# Minibinder design review: an SRPBCC domain-containing protein

The target is an SRPBCC domain-containing protein from an Actinomycetes bacterium.

Target sequence: MPEQAVEREILLPAPADEVWAALTDDDRLAAWFGAEARLELRPGGRATFHWPDGTTRNATVEVVEVERLLILRWFPFADDARGGRRRQPATTLRFLLQATPQGTRLRVTESAPTAHEALQEDHPPALEAGQGPSHSSGDPRASAAV

Starting binder sequence: EERRREIAREILKAYIELLEGFVEPMEREAKRLLERGNTREAEELREEVKSYRELFKNTKLYLARIEAAQ

Computed backbone of the complex, before any changes:
């Protein structure tokens, strides 16, 4: 099993609160990720992403430290556009923000679970075991631009 | 608003680079598992790679659209 972590660091000429908003406001997150997004920004919260091709991916929010650290863990299962269950990577996505005099340093890391991390995947139980009942149209999606 | 779009673009580019860096090692490990006779684990990893490639495709198409709109 590869214990792989890939990291990118970018320097953004924006304060940490602006970078944090880009990662945590549903509309801002959708604007860079290219998907309709719903994020429950709290430990144990759910993150759901819907792409225009009907693909859905889900994650659990593991860590929230305002303007400093956001950690998501992707669920290993999602529904595809045809209603079938599809396996997806159960990786961890980490955003670390560090304020600097020139703006914000953002470190983005994606890492595979290890045997130890896999045993610690027991997040607070999601009462929604398994698949969601149906695709839901969210409230008004003003960001249908493109 | 211009800053918001630039922040979004830069984060997206970084995320695409993460996805690229992750897929190759997963493919390498799947080949290694097959060579060792761990066929079931190799197939499971190939399915995860396929899902990763779908995410990668979606994000790359989106980036191309927002760059063409500039």
């Amino acid at each position: 099993m590869p214990e792989q972590a890939v990291e990118r660091e970018i320097l953004l000429p924006a304060p940490a609160d602006e970078v944090w908003a880009a990662l945590t406001d549903d509309d801002r997150l959708a604007a860079w990720f290219g998907a309709e997004a719903r994020l429950e920004l709290r430990p144990g919260g759910r993150a759901t992403f819907h792409w225009p091709d009907g693909t859905t991916r889900n994650a659990t929010v593991e860590v929230v430290e305002v303007e400093r650290l956001l950690i998501l863990r992707w669920f290993p299962f999602a529904d595809d556009a045809r209603g079938g269950r599809r396996r997806q990577p159960a990786t961890t996505l980490r955003f670390l923000l560090q304020a600097t005099p020139q703006g914000t340093r953002l470190r983005v890391t994606e890492s595979a679970p290890t045997a130890h991390e896999a045993l610690q995947e027991d997040h607070p139980p999601a009462l929604e075991a398994g698949q969601g009942p149906s695709h839901s149209s969210g409230d008004p999606r003003a960001s249908a631009a493109v | 608003e211009e800053r918001r779009r630039e922040i979004a673009r830069e984060i997206l580019k970084a995320y695409i680079e993460l996805l690229e860096g992750f897929v190759e090692p997963m493919e390498r490990e799947a080949k290694r598992l097959l060579e060792r006779g761990n066929t079931r684990e190799a197939e499971e990893l190939r399915e995860e790679v396929k899902s990763y490639r779908e995410l990668f495709k979606n994000t790359k198409l989106y980036l191309a659209r927002i760059e063409a709109a500039q």

All structures and binding effects described here are predicted by a model, not measured in a laboratory.

Variant 1. Arginine in place of Glu17, in the binder's first helix, is computed to be favorable. Glutamate forms a salt bridge with the target's strand residue Arg8, whereas arginine lies against it and makes a backbone hydrogen bond. New polar contacts from the second helix to target Arg57, Arg86 and Thr91 may also help. This design replaces the start as the reference.

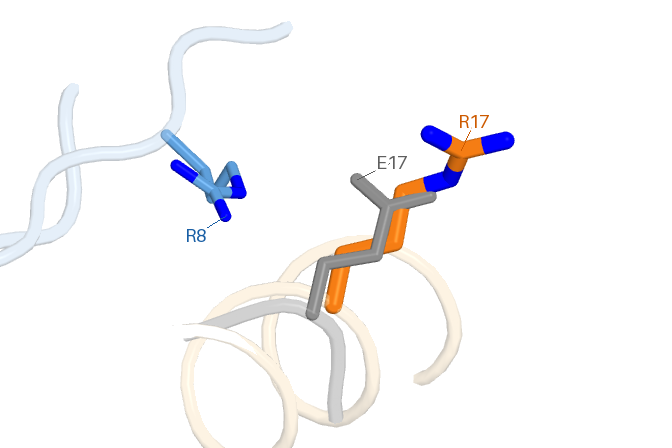
Arginine (orange) in place of Glu17 (gray), with target Arg8 (blue). Each close-up shows one of several predicted models, with close polar atoms joined by dashes; only those that persist from model to model count as bonds in the text.

Variant 2. With glutamate in place of Tyr15, in the first helix, the design is far less likely to bind, by the model. Tyrosine rests against the target's Trp32, Phe33 and Leu93, a hydrophobic patch that probably tolerates a charge poorly. The model cannot place the variant reliably, and Tyr15 stays.

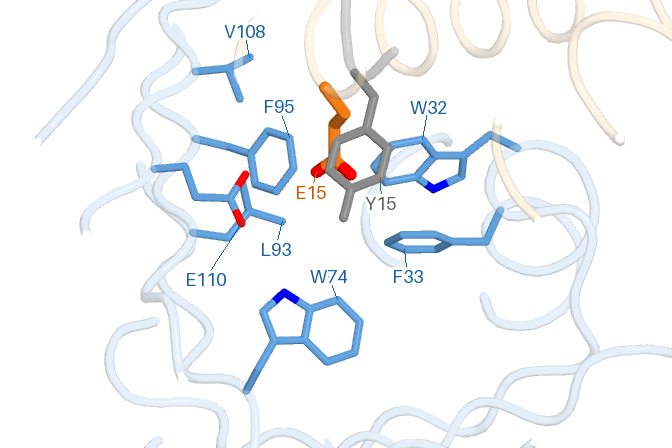
Glutamate in place of Tyr15, near target Trp32, Phe33 and Leu93.

Variant 3. Tyrosine in place of Leu55, in the second helix, is computed to be unfavorable. Leucine touches target Trp51 and Arg57, but tyrosine keeps only Trp51. The binder also loses its polar bonds to target Arg8, Arg57 and Arg86, suggesting that the larger ring disturbs the fit. The reference keeps leucine.

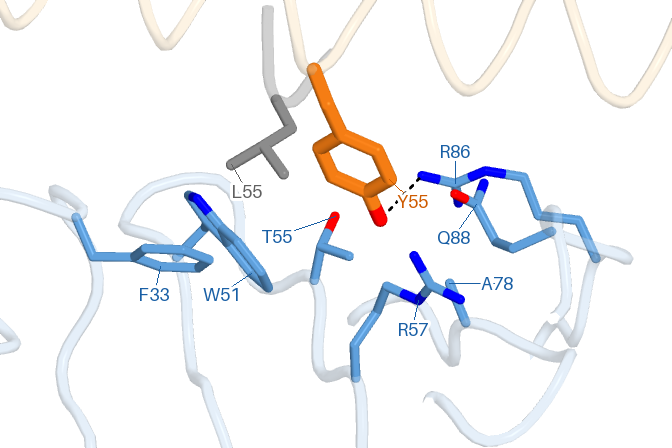
Tyrosine in place of Leu55, near target Trp51 and Arg57.

Variant 4. Asparagine in place of Tyr62, late in the second helix, makes binding more likely, by the model. Tyrosine covers target residues Ala31 to Gly34 and hydrogen-bonds to the Ala31 backbone. Asparagine packs only against Gly34 but bonds to the backbone of both Ala31 and Trp32, so a small amide seems to suit this helix end. The mutation is carried forward.

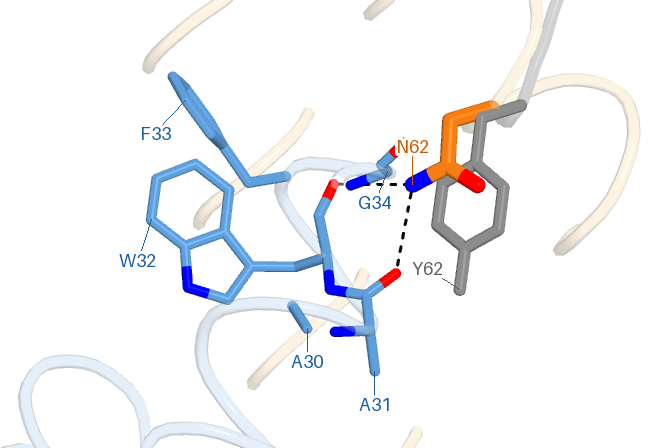
Asparagine in place of Tyr62, near target Ala31, Trp32 and Gly34.

Variant 5. Valine in place of Ile11 and leucine in place of Ser51, one in each helix, are together computed to be unfavorable. The shorter valine keeps target Trp32 but no longer reaches Leu23 or Leu106. Leucine trades serine's hydrogen bonds to target Arg57 and Gln88 for packing along Arg87 to Pro89. Either loss could be responsible, and neither mutation is kept.

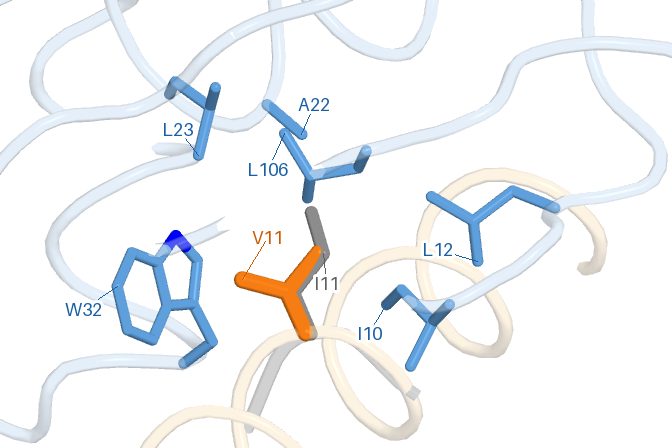
Valine in place of Ile11, near target Leu23, Trp32 and Leu106.

Variant 6. Glutamine in place of first-helix Gly21, with valine in place of Asn62, leaves the design less likely to bind, by the model. Glutamine settles against target Val6, which glycine only grazes. Valine touches target Trp32 and Gly34, but its side chain cannot hydrogen-bond to their backbone. That is a plausible cost, though binder Arg17 also loses its hydrogen bond. The reference stands.

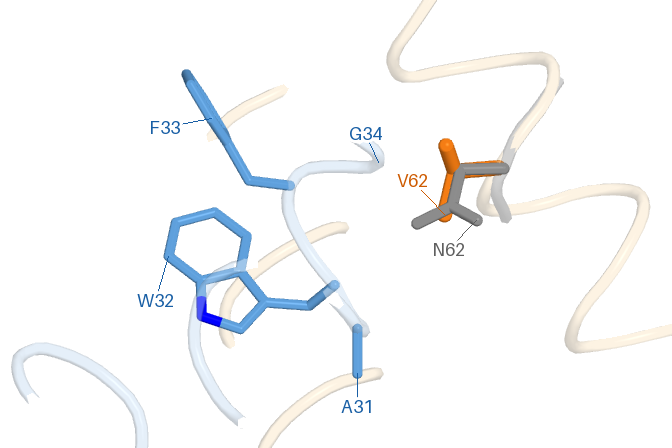
Valine in place of Asn62, near target Ala31, Trp32 and Gly34.

Variant 7. Phenylalanine in place of Asn62 is computed to be unfavorable. The ring covers target Ala31 to Gly34 much as tyrosine does, but without hydrogen bonding. Extra packing apparently cannot replace the amide's bonds to the target backbone, and Asn62 remains.

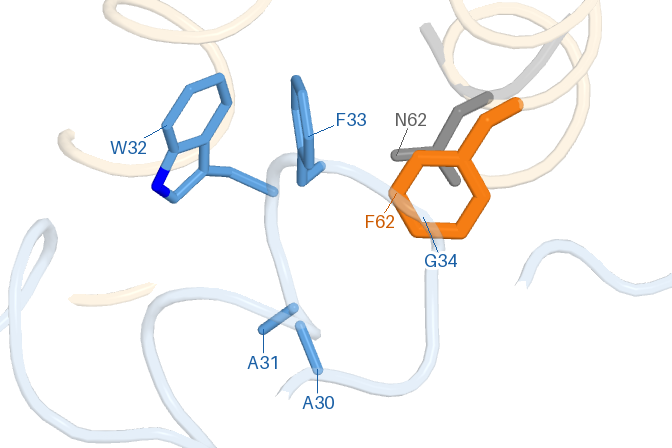
Phenylalanine in place of Asn62, near target Ala30 to Gly34.

Variant 8. With valine in place of Phe22 and methionine in place of Pro25, both in the first helix, the design is more likely to bind, by the model. Valine keeps target Val6 and Glu110 while giving up Thr91, Ser111 and Ala112. Where proline only brushes target Glu3, methionine lies across Gln4, Ala5, Val6 and Ala112. Removing proline may also steady the helix, but neither mutation is tested alone. Both enter the reference.

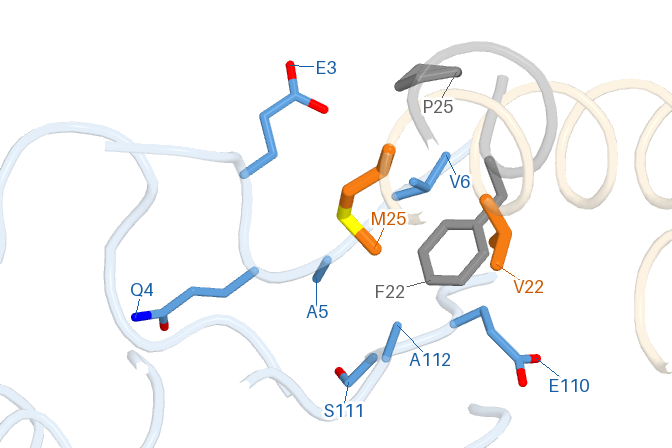
Valine in place of Phe22 and methionine in place of Pro25, near target Gln4, Val6 and Glu110.

Variant 9. Aspartate in place of Ile11 is computed to be strongly unfavorable. Isoleucine sits among target Leu12, Leu23, Trp32 and Leu106, and with aspartate no dependable binding arrangement emerges. Burying a charge in this nonpolar cluster is the likely problem. Ile11 is retained.

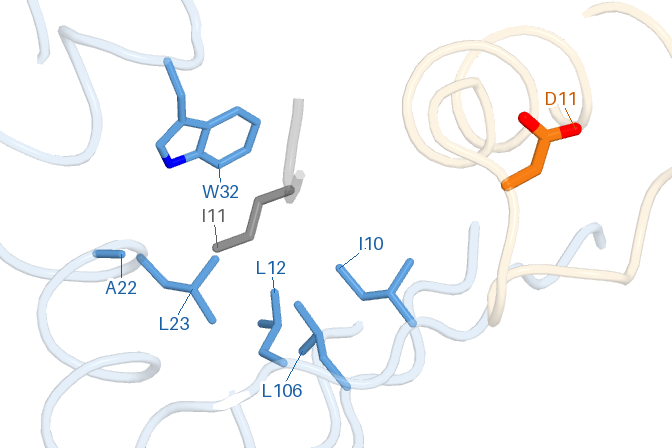
Aspartate in place of Ile11, overlaid on the reference's pose, near target Leu12, Leu23, Trp32 and Leu106.

Variant 10. Valine in place of Leu45, in the second helix, is computed to be roughly neutral. Neither side chain holds a consistent target contact in this comparison, which may explain the indifference. The reference is unchanged.

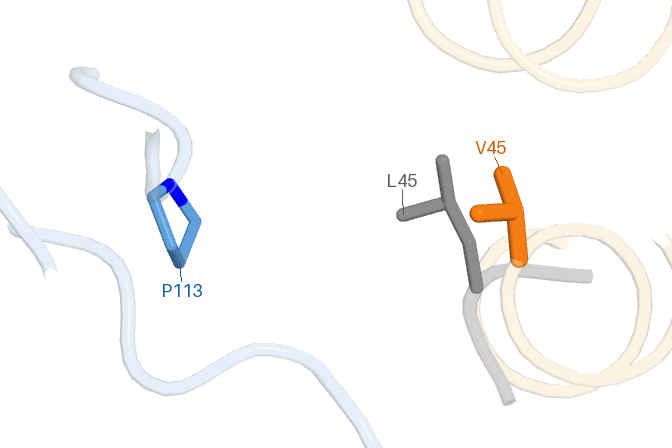
Valine in place of Leu45, with target Pro113.

Variant 11. Glutamine in place of Glu54, in the second helix, leaves the design about as likely to bind, by the model. Glutamate bonds to target Thr55 and Arg86 but sits near the negative Asp53. Glutamine hydrogen-bonds to Asp53 instead, so relieved repulsion may offset the lost bonds. The mutation is not adopted.

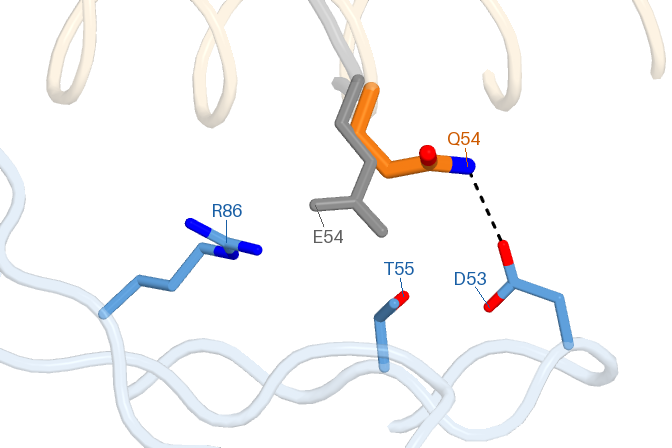
Glutamine in place of Glu54, near target Asp53, Thr55 and Arg86.

Variant 12. Proline in place of Ala14, paired with methionine in place of Lys57, is computed to be unfavorable. Binder position 14 still touches target Ile10, and position 57, in the second helix, has no stable contact either way. The contacts do not explain the result, though proline may distort the first helix. Both mutations are dropped.

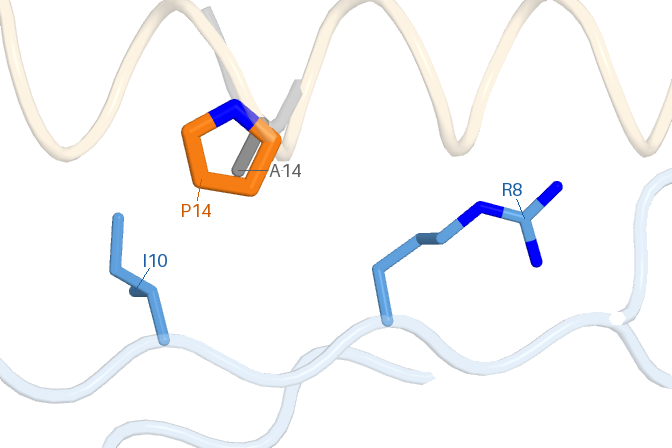
Proline in place of Ala14, near target Arg8 and Ile10.

Variant 13. Asparagine in place of Glu29 and lysine in place of Asn58 make the design more likely to bind, by the model. In the first helix, position 29 goes from no lasting contact to skimming target Pro2 and Glu3. In the second, lysine keeps target Trp51, adds Thr55 and forms a salt bridge with Asp53. That charge pairing is a plausible cause, although it is not isolated. The pair joins the reference.

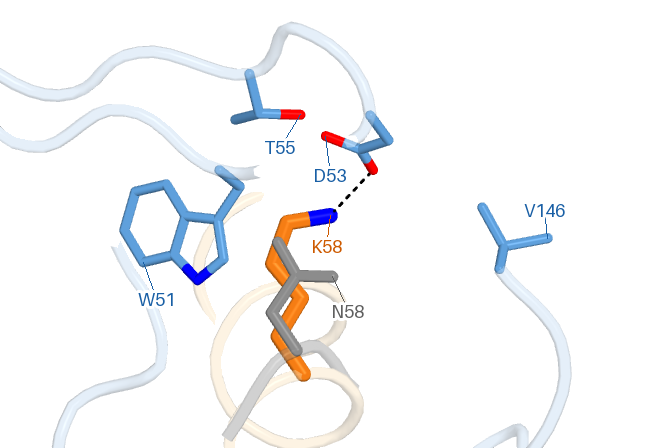
Lysine in place of Asn58, near target Trp51, Asp53 and Thr55.

Variant 14. Alanine in place of Leu12 and glutamate in place of Tyr15, both in the first helix, are computed to be unfavorable. Both positions still touch target Trp32, but position 15 loses target Leu93 and the binder shifts, breaking the hydrogen bond from its Ser51 to target Arg57. As in variant 2, a charge seems ill suited to this patch. Neither mutation is kept.

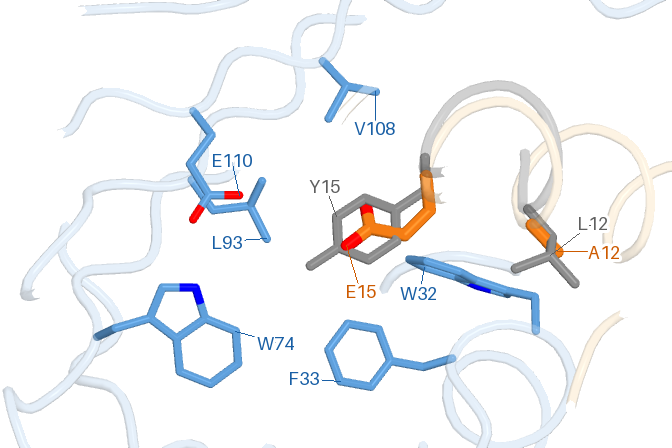
Alanine in place of Leu12 and glutamate in place of Tyr15, near target Trp32, Phe33 and Leu93.

Variant 15. Tyrosine in place of Leu33, late in the first helix, makes little difference to predicted binding. Leucine has no persistent contact and tyrosine only grazes target Pro2, so the position appears peripheral. The reference holds.

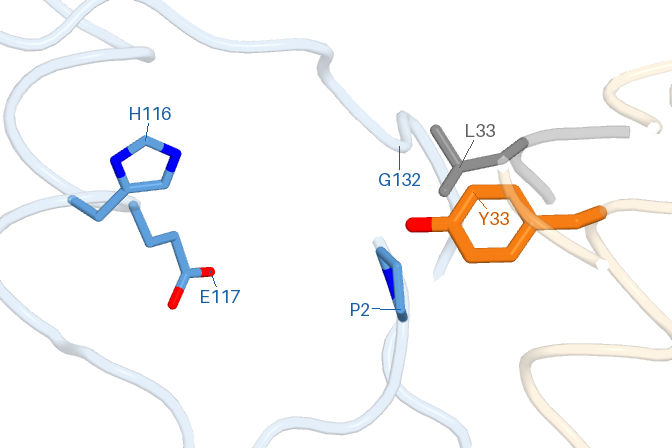
Tyrosine in place of Leu33, with target Pro2 and His116.

Variant 16. With phenylalanine in place of Val22 and aspartate in place of Ser51, binding is about equally likely, by the model. Phenylalanine regains target Thr91, Ser111 and Ala112. Aspartate turns serine's hydrogen bond with target Arg57 into a salt bridge and bonds to the target's Phe77 backbone. Contacts lost by binder Arg17, Tyr52 and Lys58 may cancel these gains. The pair is not carried forward.

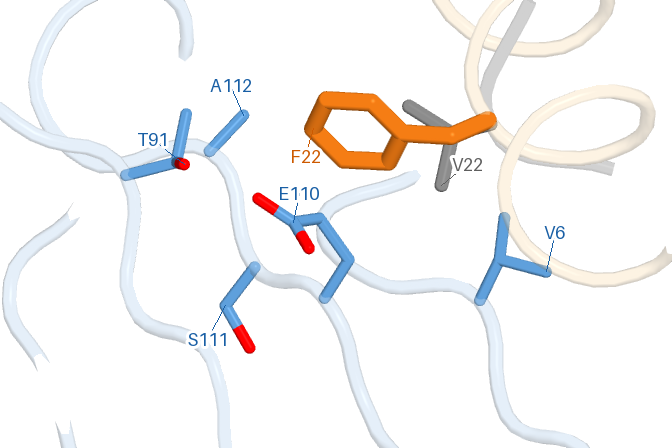
Phenylalanine in place of Val22, near target Val6, Thr91 and Glu110.

The best design overall is variant 13, which is far more likely to bind than the start, by the model. Its new residues are Arg17, Val22, Met25, Asn29, Lys58 and Asn62.

Final binder sequence: EERRREIAREILKAYIRLLEGVVEMMERNAKRLLERGNTREAEELREEVKSYRELFKKTKLNLARIEAAQ

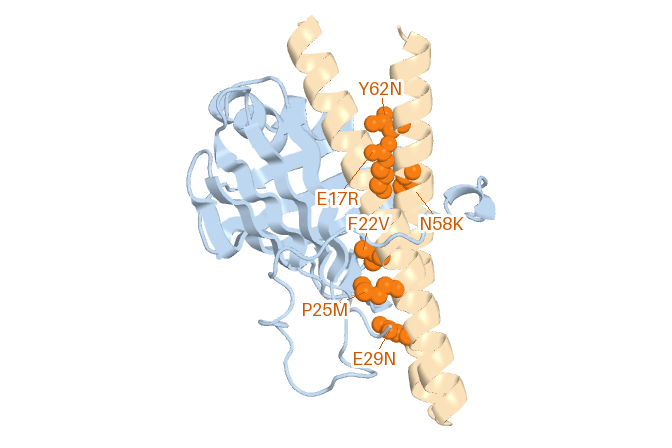
The final complex, with the target pale blue, the binder pale orange and side chains that differ from the start as orange spheres.

The predictions favor a largely hydrophobic face on the binder's first helix. Ile11 fills the cluster around target Leu23, Trp32 and Leu106, and the ring of binder Tyr15 covers target Trp32, Phe33 and Leu93. Further along, binder Leu18, Val22 and Met25 meet the target strand around Val6. At position 17, arginine with a backbone hydrogen bond is preferred to a salt-bridging glutamate.

On the second helix, the predictions favor Leu55 against target Trp51, flanked by specific polar partners. These are binder Ser51 for target Arg57, binder Tyr52 for target Thr91 and Glu110, binder Lys58 for target Asp53, and a small amide at position 62 for the target's Ala31 and Trp32 backbone. They argue most strongly against acidic residues at binder positions 11 and 15, and also against tyrosine at 55 and aromatic rings at 62. Paired mutations suggest, less certainly, avoiding valine at 11 or 62, leucine at 51 and proline at 14.